# A helical minibinder against prolipoprotein diacylglyceryl transferase

The target is a prolipoprotein diacylglyceryl transferase from Planctomycetia, possibly just one domain of it. The site is a largely hydrophobic face formed by several helices, bordered by loops and a few charged residues.

Target sequence: MSTPSRLADDLGGALGALVGGTLGYYTFGLLVRQGFYAMMIPGALLGLGCSLAARDASKARGVACAVAALALGIFAEWRFFPFNADASLGYFLAHLGDLRGLTMLMIAAGAGFAYWLGRDGGRGRFGPGG

The starting binder has 74 residues and meets this face with the first and third of its three helices.

Starting design: GGELMLEILLHFFNFMMAVSNGGPPEAMKKKYDEAEELKKRAEDDPDAREMAEFMLFMMKLAMEEEERERRAAQ

Modelled complex:
Amino acid sequence: MSTPSRLADDLGGALGALVGGTLGYYTFGLLVRQGFYAMMIPGALLGLGCSLAARDASKARGVACAVAALALGIFAEWRFFPFNADASLGYFLAHLGDLRGLTMLMIAAGAGFAYWLGRDGGRGRFGPGG
Amino acid sequence: GGELMLEILLHFFNFMMAVSNGGPPEAMKKKYDEAEELKKRAEDDPDAREMAEFMLFMMKLAMEEEERERRAAQ
Repeated sequence: MSTPSRLADDLGGALGALVGGTLGYYTFGLLVRQGFYAMMIPGALLGLGCSLAARDASKARGVACAVAALALGIFAEWRFFPFNADASLGYFLAHLGDLRGLTMLMIAAGAGFAYWLGRDGGRGRFGPGG
Repeated sequence: GGELMLEILLHFFNFMMAVSNGGPPEAMKKKYDEAEELKKRAEDDPDAREMAEFMLFMMKLAMEEEERERRAAQ
């Protein structure tokens, strides 16, 4: 069995990412219903959730959060704005180049923020007294 | 610390929502200048500084992309 503190920190980060990503996805959905488009939100909140639940710094966790954030942003865009020609996920993934430039930038930004937030373990940085 | 990184994240959210809604270029430039000040405040925290630098890079690209999309719509 892995050392409990390392495993607990990784599992905490993963659960934080899951919670943050879920909240971010639904927050994005609420904003879309209000007429606001902010595709960086799902990925950034995924990273923030990971940060709040993890204590120690980890570049590997940051990379994992960035990849998860990228996937979540692409998934969210497909779910809310599938292509008119073909709504399937397979078609969407084959035609990512047809997405708006601003959409691609938002998704990339979400992944980037998720990297730094997921890397640093925010419990040590956000705790009382700093 | 963490407060500064959260402030950076929220500033970027505010900026990108303004860009997405087609805000005037002057307002986007003002928010870019405010982001430069945030980076200055982050100089003593390397992780916040890197995040602020990433934010500024993405804001610049977003303003350029918004301009490109606006011209294509004319």

All structures and binding outcomes here are computed, and none has been measured in the lab. Each variant is made from the best design so far and compared with it. Swaps are always in the binder, and the partners named for a binder residue belong to the target.

## Helix 3 and the Trp116 edge

We begin with Glu3→Pro + Glu50→Asp. Glu3, in helix 1, only grazes the target's Phe126, while Glu50, in helix 3, lies against Trp116, hydrogen-bonds to it and forms a salt bridge with Arg119. The predicted strength of binding shrinks. Pro3 rests on Phe126, and Asp50 still touches Trp116 but makes neither polar link. Aspartate is one methylene shorter and probably cannot reach, though this pair alone cannot assign the blame.

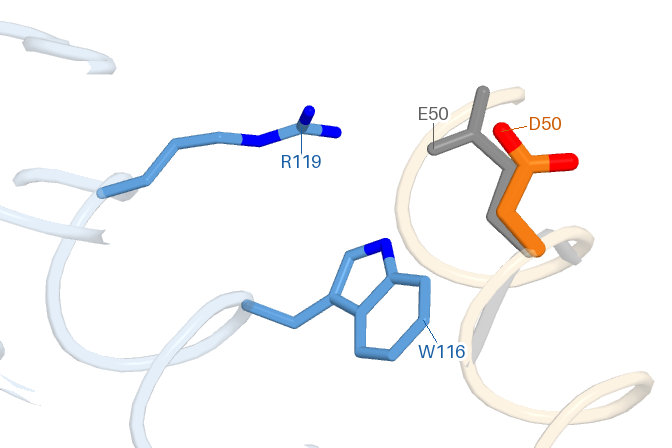
Glu50→Asp beside the target's Trp116 and Arg119, with the old side chain gray, the new one orange and target residues blue. Only one of the repeated predictions is pictured each time, with dashes for its possible hydrogen bonds; the text counts only contacts that most of the models share.

Glu50→Val + Ala62→Arg replaces the same glutamate along with a helix 3 alanine that just brushes the target's Leu102 and Leu105. The variant is predicted to be strongly affinity-lowering. The binder can no longer be placed reliably, so there are no new contacts to read. Valine cannot make the glutamate's polar links, and arginine brings bulk and charge to a leucine patch; either could be responsible.

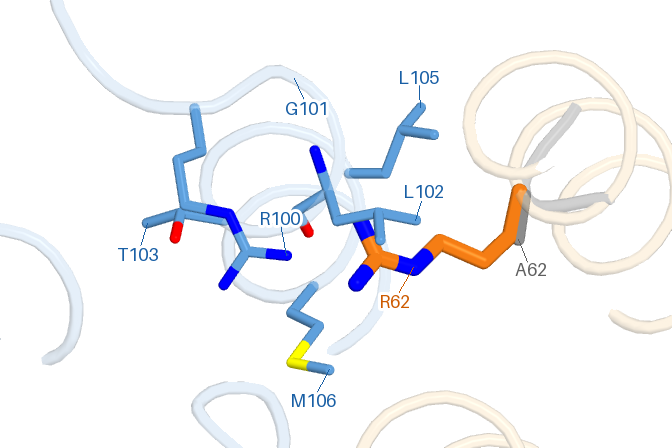
Ala62→Arg, laid onto the earlier design's pose, near the target's Leu102, Leu105 and Met106.

Glu50→Asp alone shortens the side chain that links to the target's Trp116 and Arg119. The modelled binder holds the target less firmly. The hydrogen bond and salt bridge again disappear, and the binder's Leu9 loses touch with Ala44. In the starting design, then, this swap is costly by itself, plausibly through its lost reach.

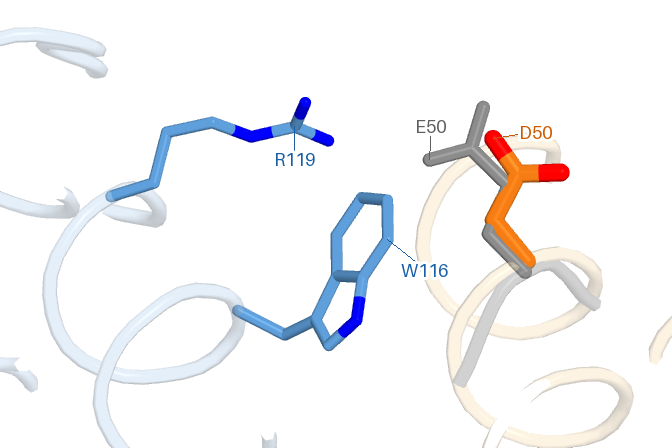
Glu50→Asp with the target's Trp116 and Arg119.

## The two ends of helix 1

Ser20→Gln changes a residue late in helix 1 that hydrogen-bonds to the backbone of the target's Tyr37. The computed verdict is an improved binder. Gln20 keeps that bond and also lies against Tyr37 and Met106, so its extra length seems to add packing without sacrificing the polar anchor. The binder's Phe13 and Met17 pick up Ala38 and its Met58 picks up Ala108, while Phe13 leaves Ala44 and Leu45. Gln20 is carried forward.

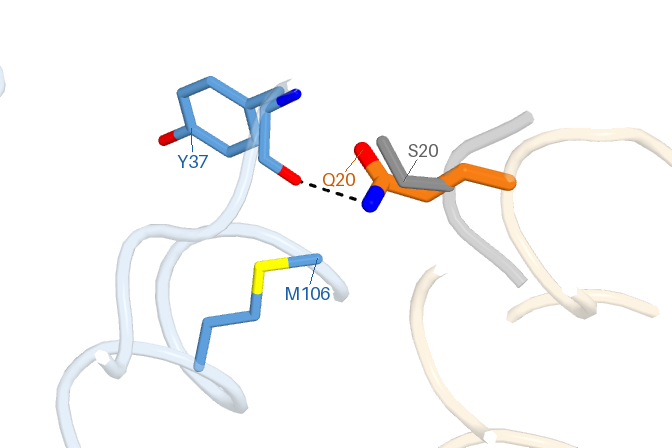
Ser20→Gln with the target's Tyr37 and Met106.

Gly2→Leu + Leu9→Ile alters the early part of the helix, where Gly2 skims the target's Arg125 and Leu9 sits against Ala44 and Phe113. The pair is predicted to help binding. Leu2 reaches Leu48 and Phe126, and Ile9 keeps the leucine's partners. The gain comes despite the binder's Met5 leaving Trp116, Met55 leaving Phe113 and Asp45 losing its salt bridge to Arg125. New hydrophobic contact at position 2 is a tempting explanation, but neither swap is tested alone. Both join Gln20 in the best design so far.

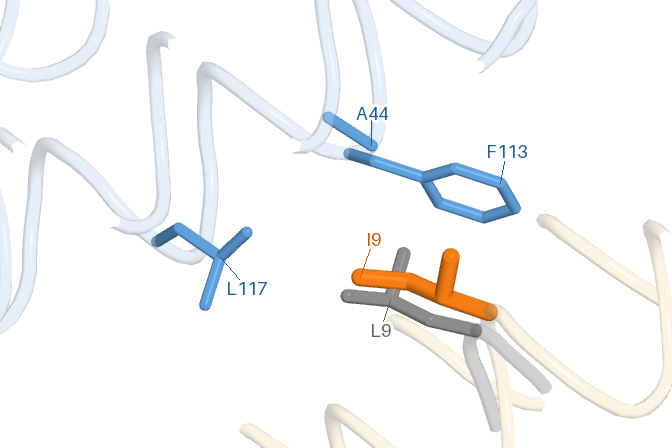
Leu9→Ile among the target's Ala44, Phe113 and Leu117.

## The rim of the interface

Glu43→Ala + Glu50→Asp combines a loop residue that has no lasting target contact with the glutamate bonded to the target's Trp116 and Arg119. Predicted affinity is maintained. Ala43 stays clear, Asp50 keeps only its packing against Trp116, and the binder's Met5 returns to that tryptophan. The polar links are lost as before, now without an evident penalty. This variant is not kept.

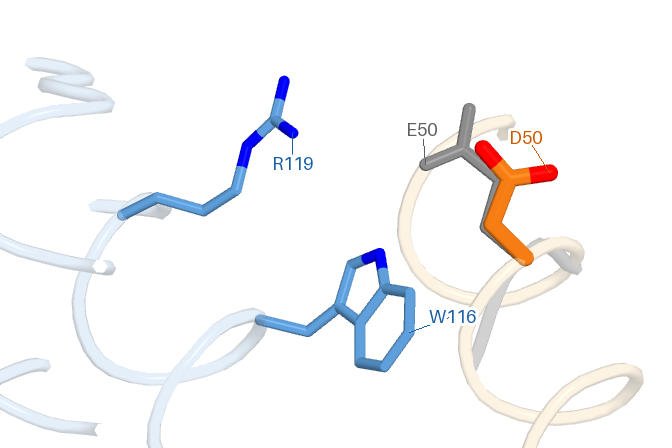
Glu50→Asp next to the target's Trp116 and Arg119.

Gly1→Ser + Glu3→Pro changes two N-terminal residues, neither of which steadily touches the target in this design. The computed strength of binding persists. Ser1 grazes Arg125 and Pro3 finds no partner, while the binder's Phe13 loses Met40 and its Val19 loses Leu102. These two terminal positions appear to contribute little, and the swaps are left behind.

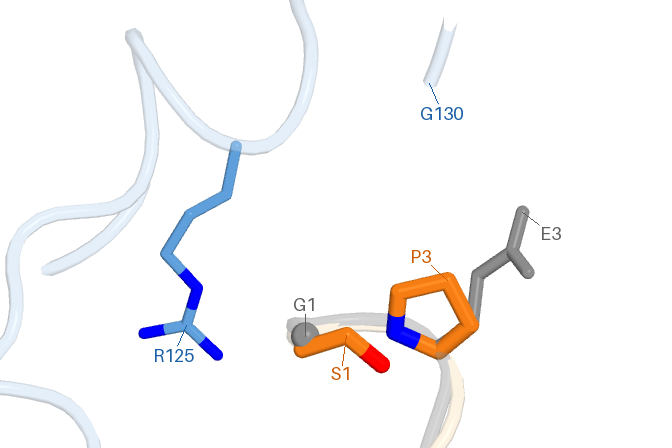
Gly1→Ser + Glu3→Pro near the target's Arg125 and Gly130.

Glu50→Asp now comes alone in the design carrying Leu2, Ile9 and Gln20, where the glutamate still bonds to the target's Trp116 and Arg119. It is predicted to be affinity-preserving. Asp50 touches Trp116 without either polar link, just as it did in the starting design, so its own contacts do not explain the different outcome. Perhaps the revised helix 1 makes those links less necessary. Glu50 stays.

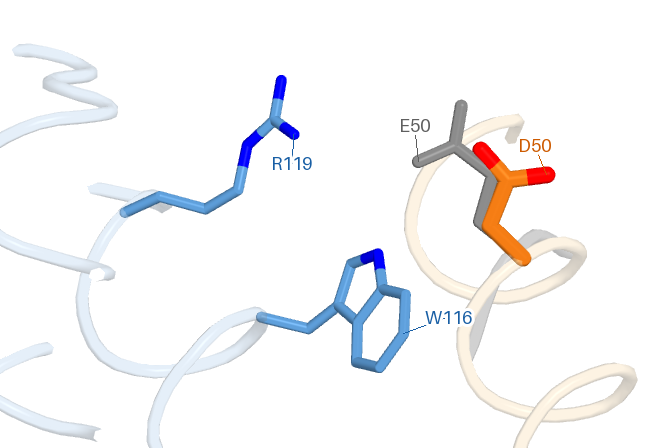
Glu50→Asp alongside the target's Trp116 and Arg119.

Met5→Lys puts a charge in helix 1 where methionine leans on the target's Leu117. The modelled binder holds the target about as firmly. Lys5 keeps Leu117 and adds a hydrogen bond to the Trp116 backbone and a salt bridge with Asp120, but the binder's Leu2 loses Phe126. The changes may cancel, or the new bonds may barely repay the water that lysine must shed. Met5 is retained.

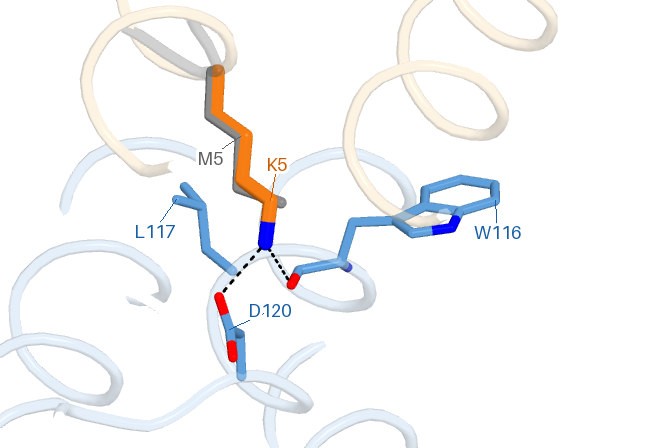
Met5→Lys with the target's Trp116, Leu117 and Asp120.

## Along the face of helix 3

In Met51→Tyr + Glu65→Val, the methionine lies against the target's Phe113 and Trp116, and the glutamate against Gly101, Leu102 and Leu105. The computed verdict is a severely impaired binder. Yet both new residues keep the old partners, Tyr51 adds Leu117 and hydrogen bonds to the backbone of Trp116 and Leu117, and the binder's Glu69 bonds to the Gly101 backbone. The losses are in helix 1, where Leu2 leaves Leu48 and Phe126 and Met5 leaves Leu117. The tyrosine may crowd that helix away, although valine, a poorer helix former, could also contribute.

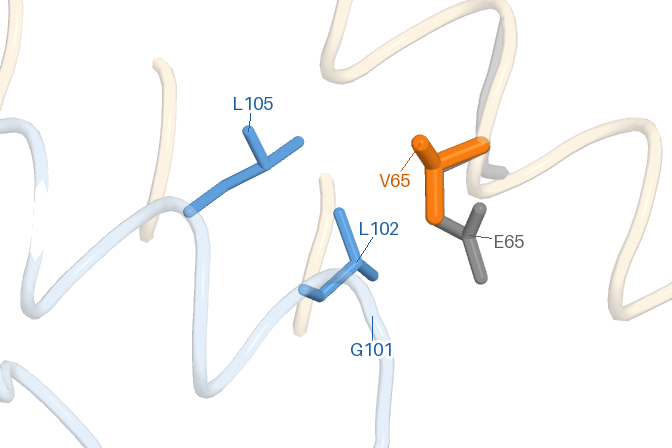
Glu65→Val against the target's Gly101, Leu102 and Leu105.

Gly1→Gln + Ala62→Trp replaces the free terminal glycine and the alanine that lightly touches the target's Leu102 and Leu105. The pair is predicted to hurt binding badly. Gln1 meets Phe126, and Trp62 lies on Leu102 and Met106. Helix 1 rearranges its contacts: Met5, Phe13 and Met16 gain Trp116, Leu31 and Ala38 respectively, while Phe13 loses Met40, Met17 loses Ala38 and Val19 loses Leu102. With the arginine variant, this suggests little room at position 62, though neither large residue is tested alone.

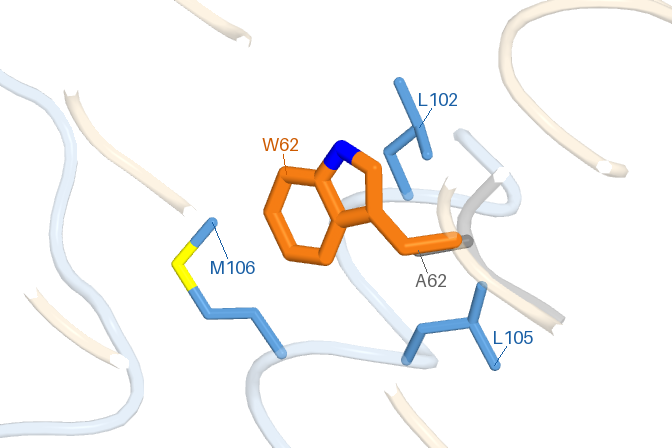
Ala62→Trp with the target's Leu102, Leu105 and Met106.

Asp45→Lys + Glu50→Phe removes two acids, one in the loop and by now without a steady partner, the other bonded to the target's Trp116 and Arg119. Predicted affinity worsens sharply, and no dependable bound arrangement emerges. Since aspartate is tolerated at position 50 in this design, losing the polar links is unlikely to be the whole story. The ring may fit poorly, or the more positive binder may be repelled by the target's Arg119 and Arg125.

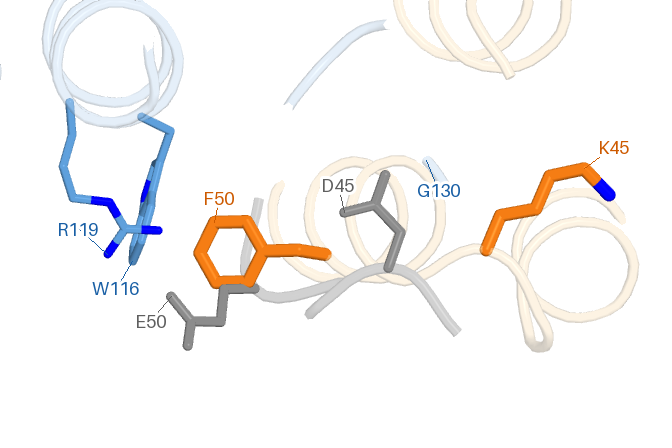
Asp45→Lys + Glu50→Phe with the target's Trp116, Arg119 and Gly130.

## The hydrophobic centre and its surroundings

Asp44→Gly alters a residue in the loop before helix 3 that makes no regular contact with the target. The predicted strength of binding persists. Glycine makes none either, so the position seems to lie outside the interface. Asp44 stays.

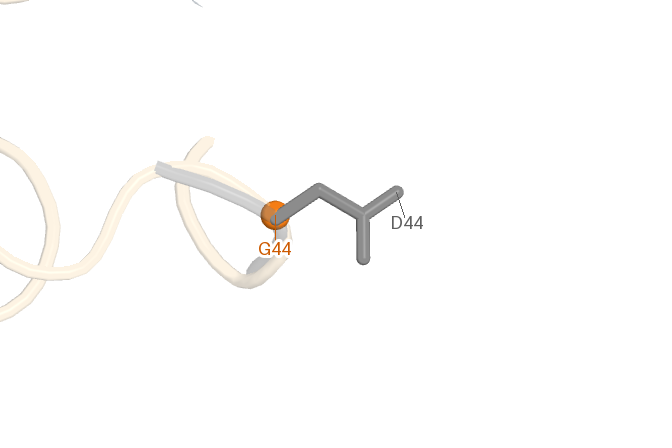
Asp44→Gly, with no target residue close enough to be drawn.

Ile9→Val + Phe13→His acts on the middle of helix 1, where Ile9 touches the target's Ala44 and Phe113, and Phe13 covers Ala38, Met40 and Ile41. The variant is predicted to be affinity-lowering. Val9 keeps its partners and the binder's Met51 gains Leu117, but His13 retains only Met40. A smaller, more polar ring on this greasy patch is the likelier cause, though the shorter valine may share it.

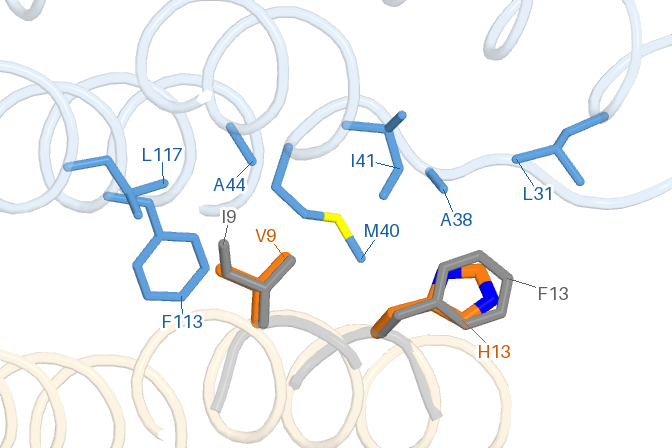
Ile9→Val + Phe13→His among the target's Ala38, Met40, Ile41, Ala44 and Phe113.

Gly1→Ser alone gives a small side chain to a terminus with no settled partner. The modelled binder holds the target just as firmly. Ser1 merely brushes the target's Arg125, probably too lightly to matter, and Gly1 is retained.

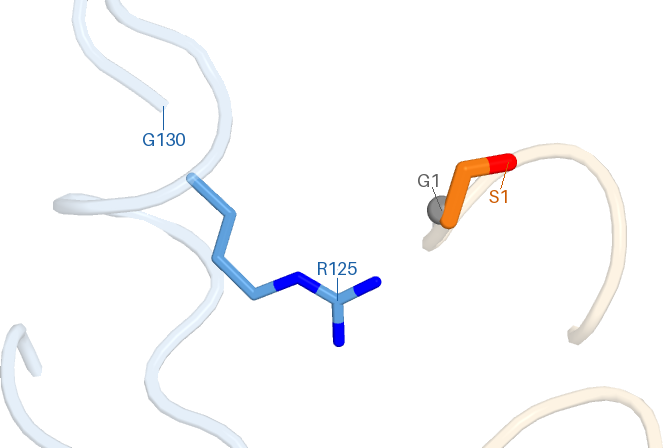
Gly1→Ser near the target's Arg125 and Gly130.

Lys29→Glu + Glu50→Asp reverses a charge in helix 2, clear of the target, and shortens the glutamate that engages the target's Trp116 and Arg119. The computed verdict is an equivalent binder. Glu29 finds no partner, Asp50 again only lies against Trp116, and the binder's Leu2 and Val19 lose Phe126 and Leu102 respectively. These peripheral contacts appear dispensable here. Neither swap is adopted.

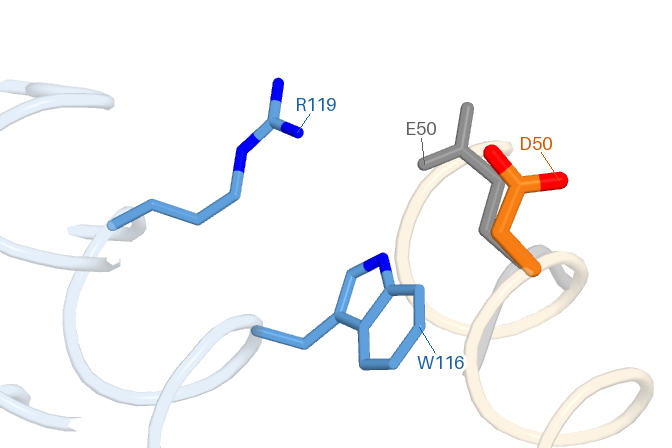
Glu50→Asp facing the target's Trp116 and Arg119.

Met51→Ile + Phe54→Ser changes two helix 3 residues that share the target's Phe113 and Trp116, with Phe54 also covering Ala109 and Gly112. The pair is predicted to hurt binding severely, and the binder's position becomes uncertain. The target's small alanine and glycine offer a shallow bed for a ring, which serine probably leaves empty. The branched isoleucine may add to the damage.

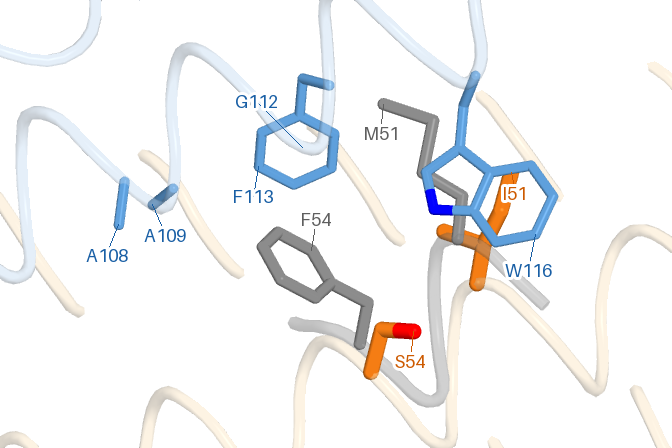
Met51→Ile + Phe54→Ser with the target's Ala109, Gly112, Phe113 and Trp116.

## What this target wants

The best design overall carries Gly2→Leu + Leu9→Ile + Ser20→Gln. It is predicted to bind far better than the start, with a confidently modelled interface.

Final design: GLELMLEIILHFFNFMMAVQNGGPPEAMKKKYDEAEELKKRAEDDPDAREMAEFMLFMMKLAMEEEERERRAAQ

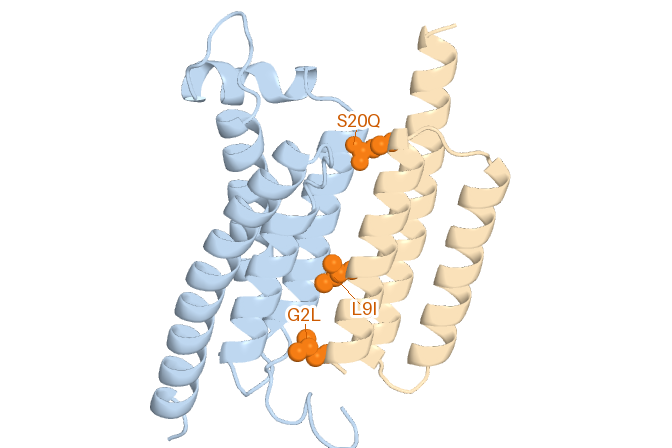
The whole final complex, with the target pale blue, the binder pale orange and the side chains that differ from the start as orange spheres.

The predictions favor a continuous hydrophobic surface across two helices. On the binder's helix 1, aliphatic Leu2 and Leu6 meet the target's Leu48, Ile9 meets Ala44 and Phe113, and Phe12, Phe13, Met16 and Met17 cover the region around Met40. On helix 3, flexible Met51 and aromatic Phe54 lie against Phe113 and Trp116, with Met58 and Leu61 continuing to Leu105. Several of these positions are never varied, so their roles rest on modelled contacts alone.

At the edges, the predictions favor polar side chains with reach. The binder's Gln20, the one gain traced to a single swap, both bonds to the target's backbone and packs against it. Acids face the target's arginines: Asp47 pairs with Arg119 and Arg125, Glu50 with Arg119, and Glu69 with Arg100. Glutamate is the safer choice at position 50, since aspartate is tolerated only after helix 1 is revised.

The predictions argue against bulk at binder position 62, hydrophobic residues at 50, tyrosine or isoleucine at 51, valine at 65, and smaller polar replacements for Phe13 or Phe54, though all of these warnings come from paired swaps. The changes tried at positions 29, 43 and 44, and serine at 1, make little predicted difference. Nor do extra hydrogen bonds guarantee a gain, as the Lys5 and Tyr51 variants show, so each new contact has to be weighed against the packing lost elsewhere.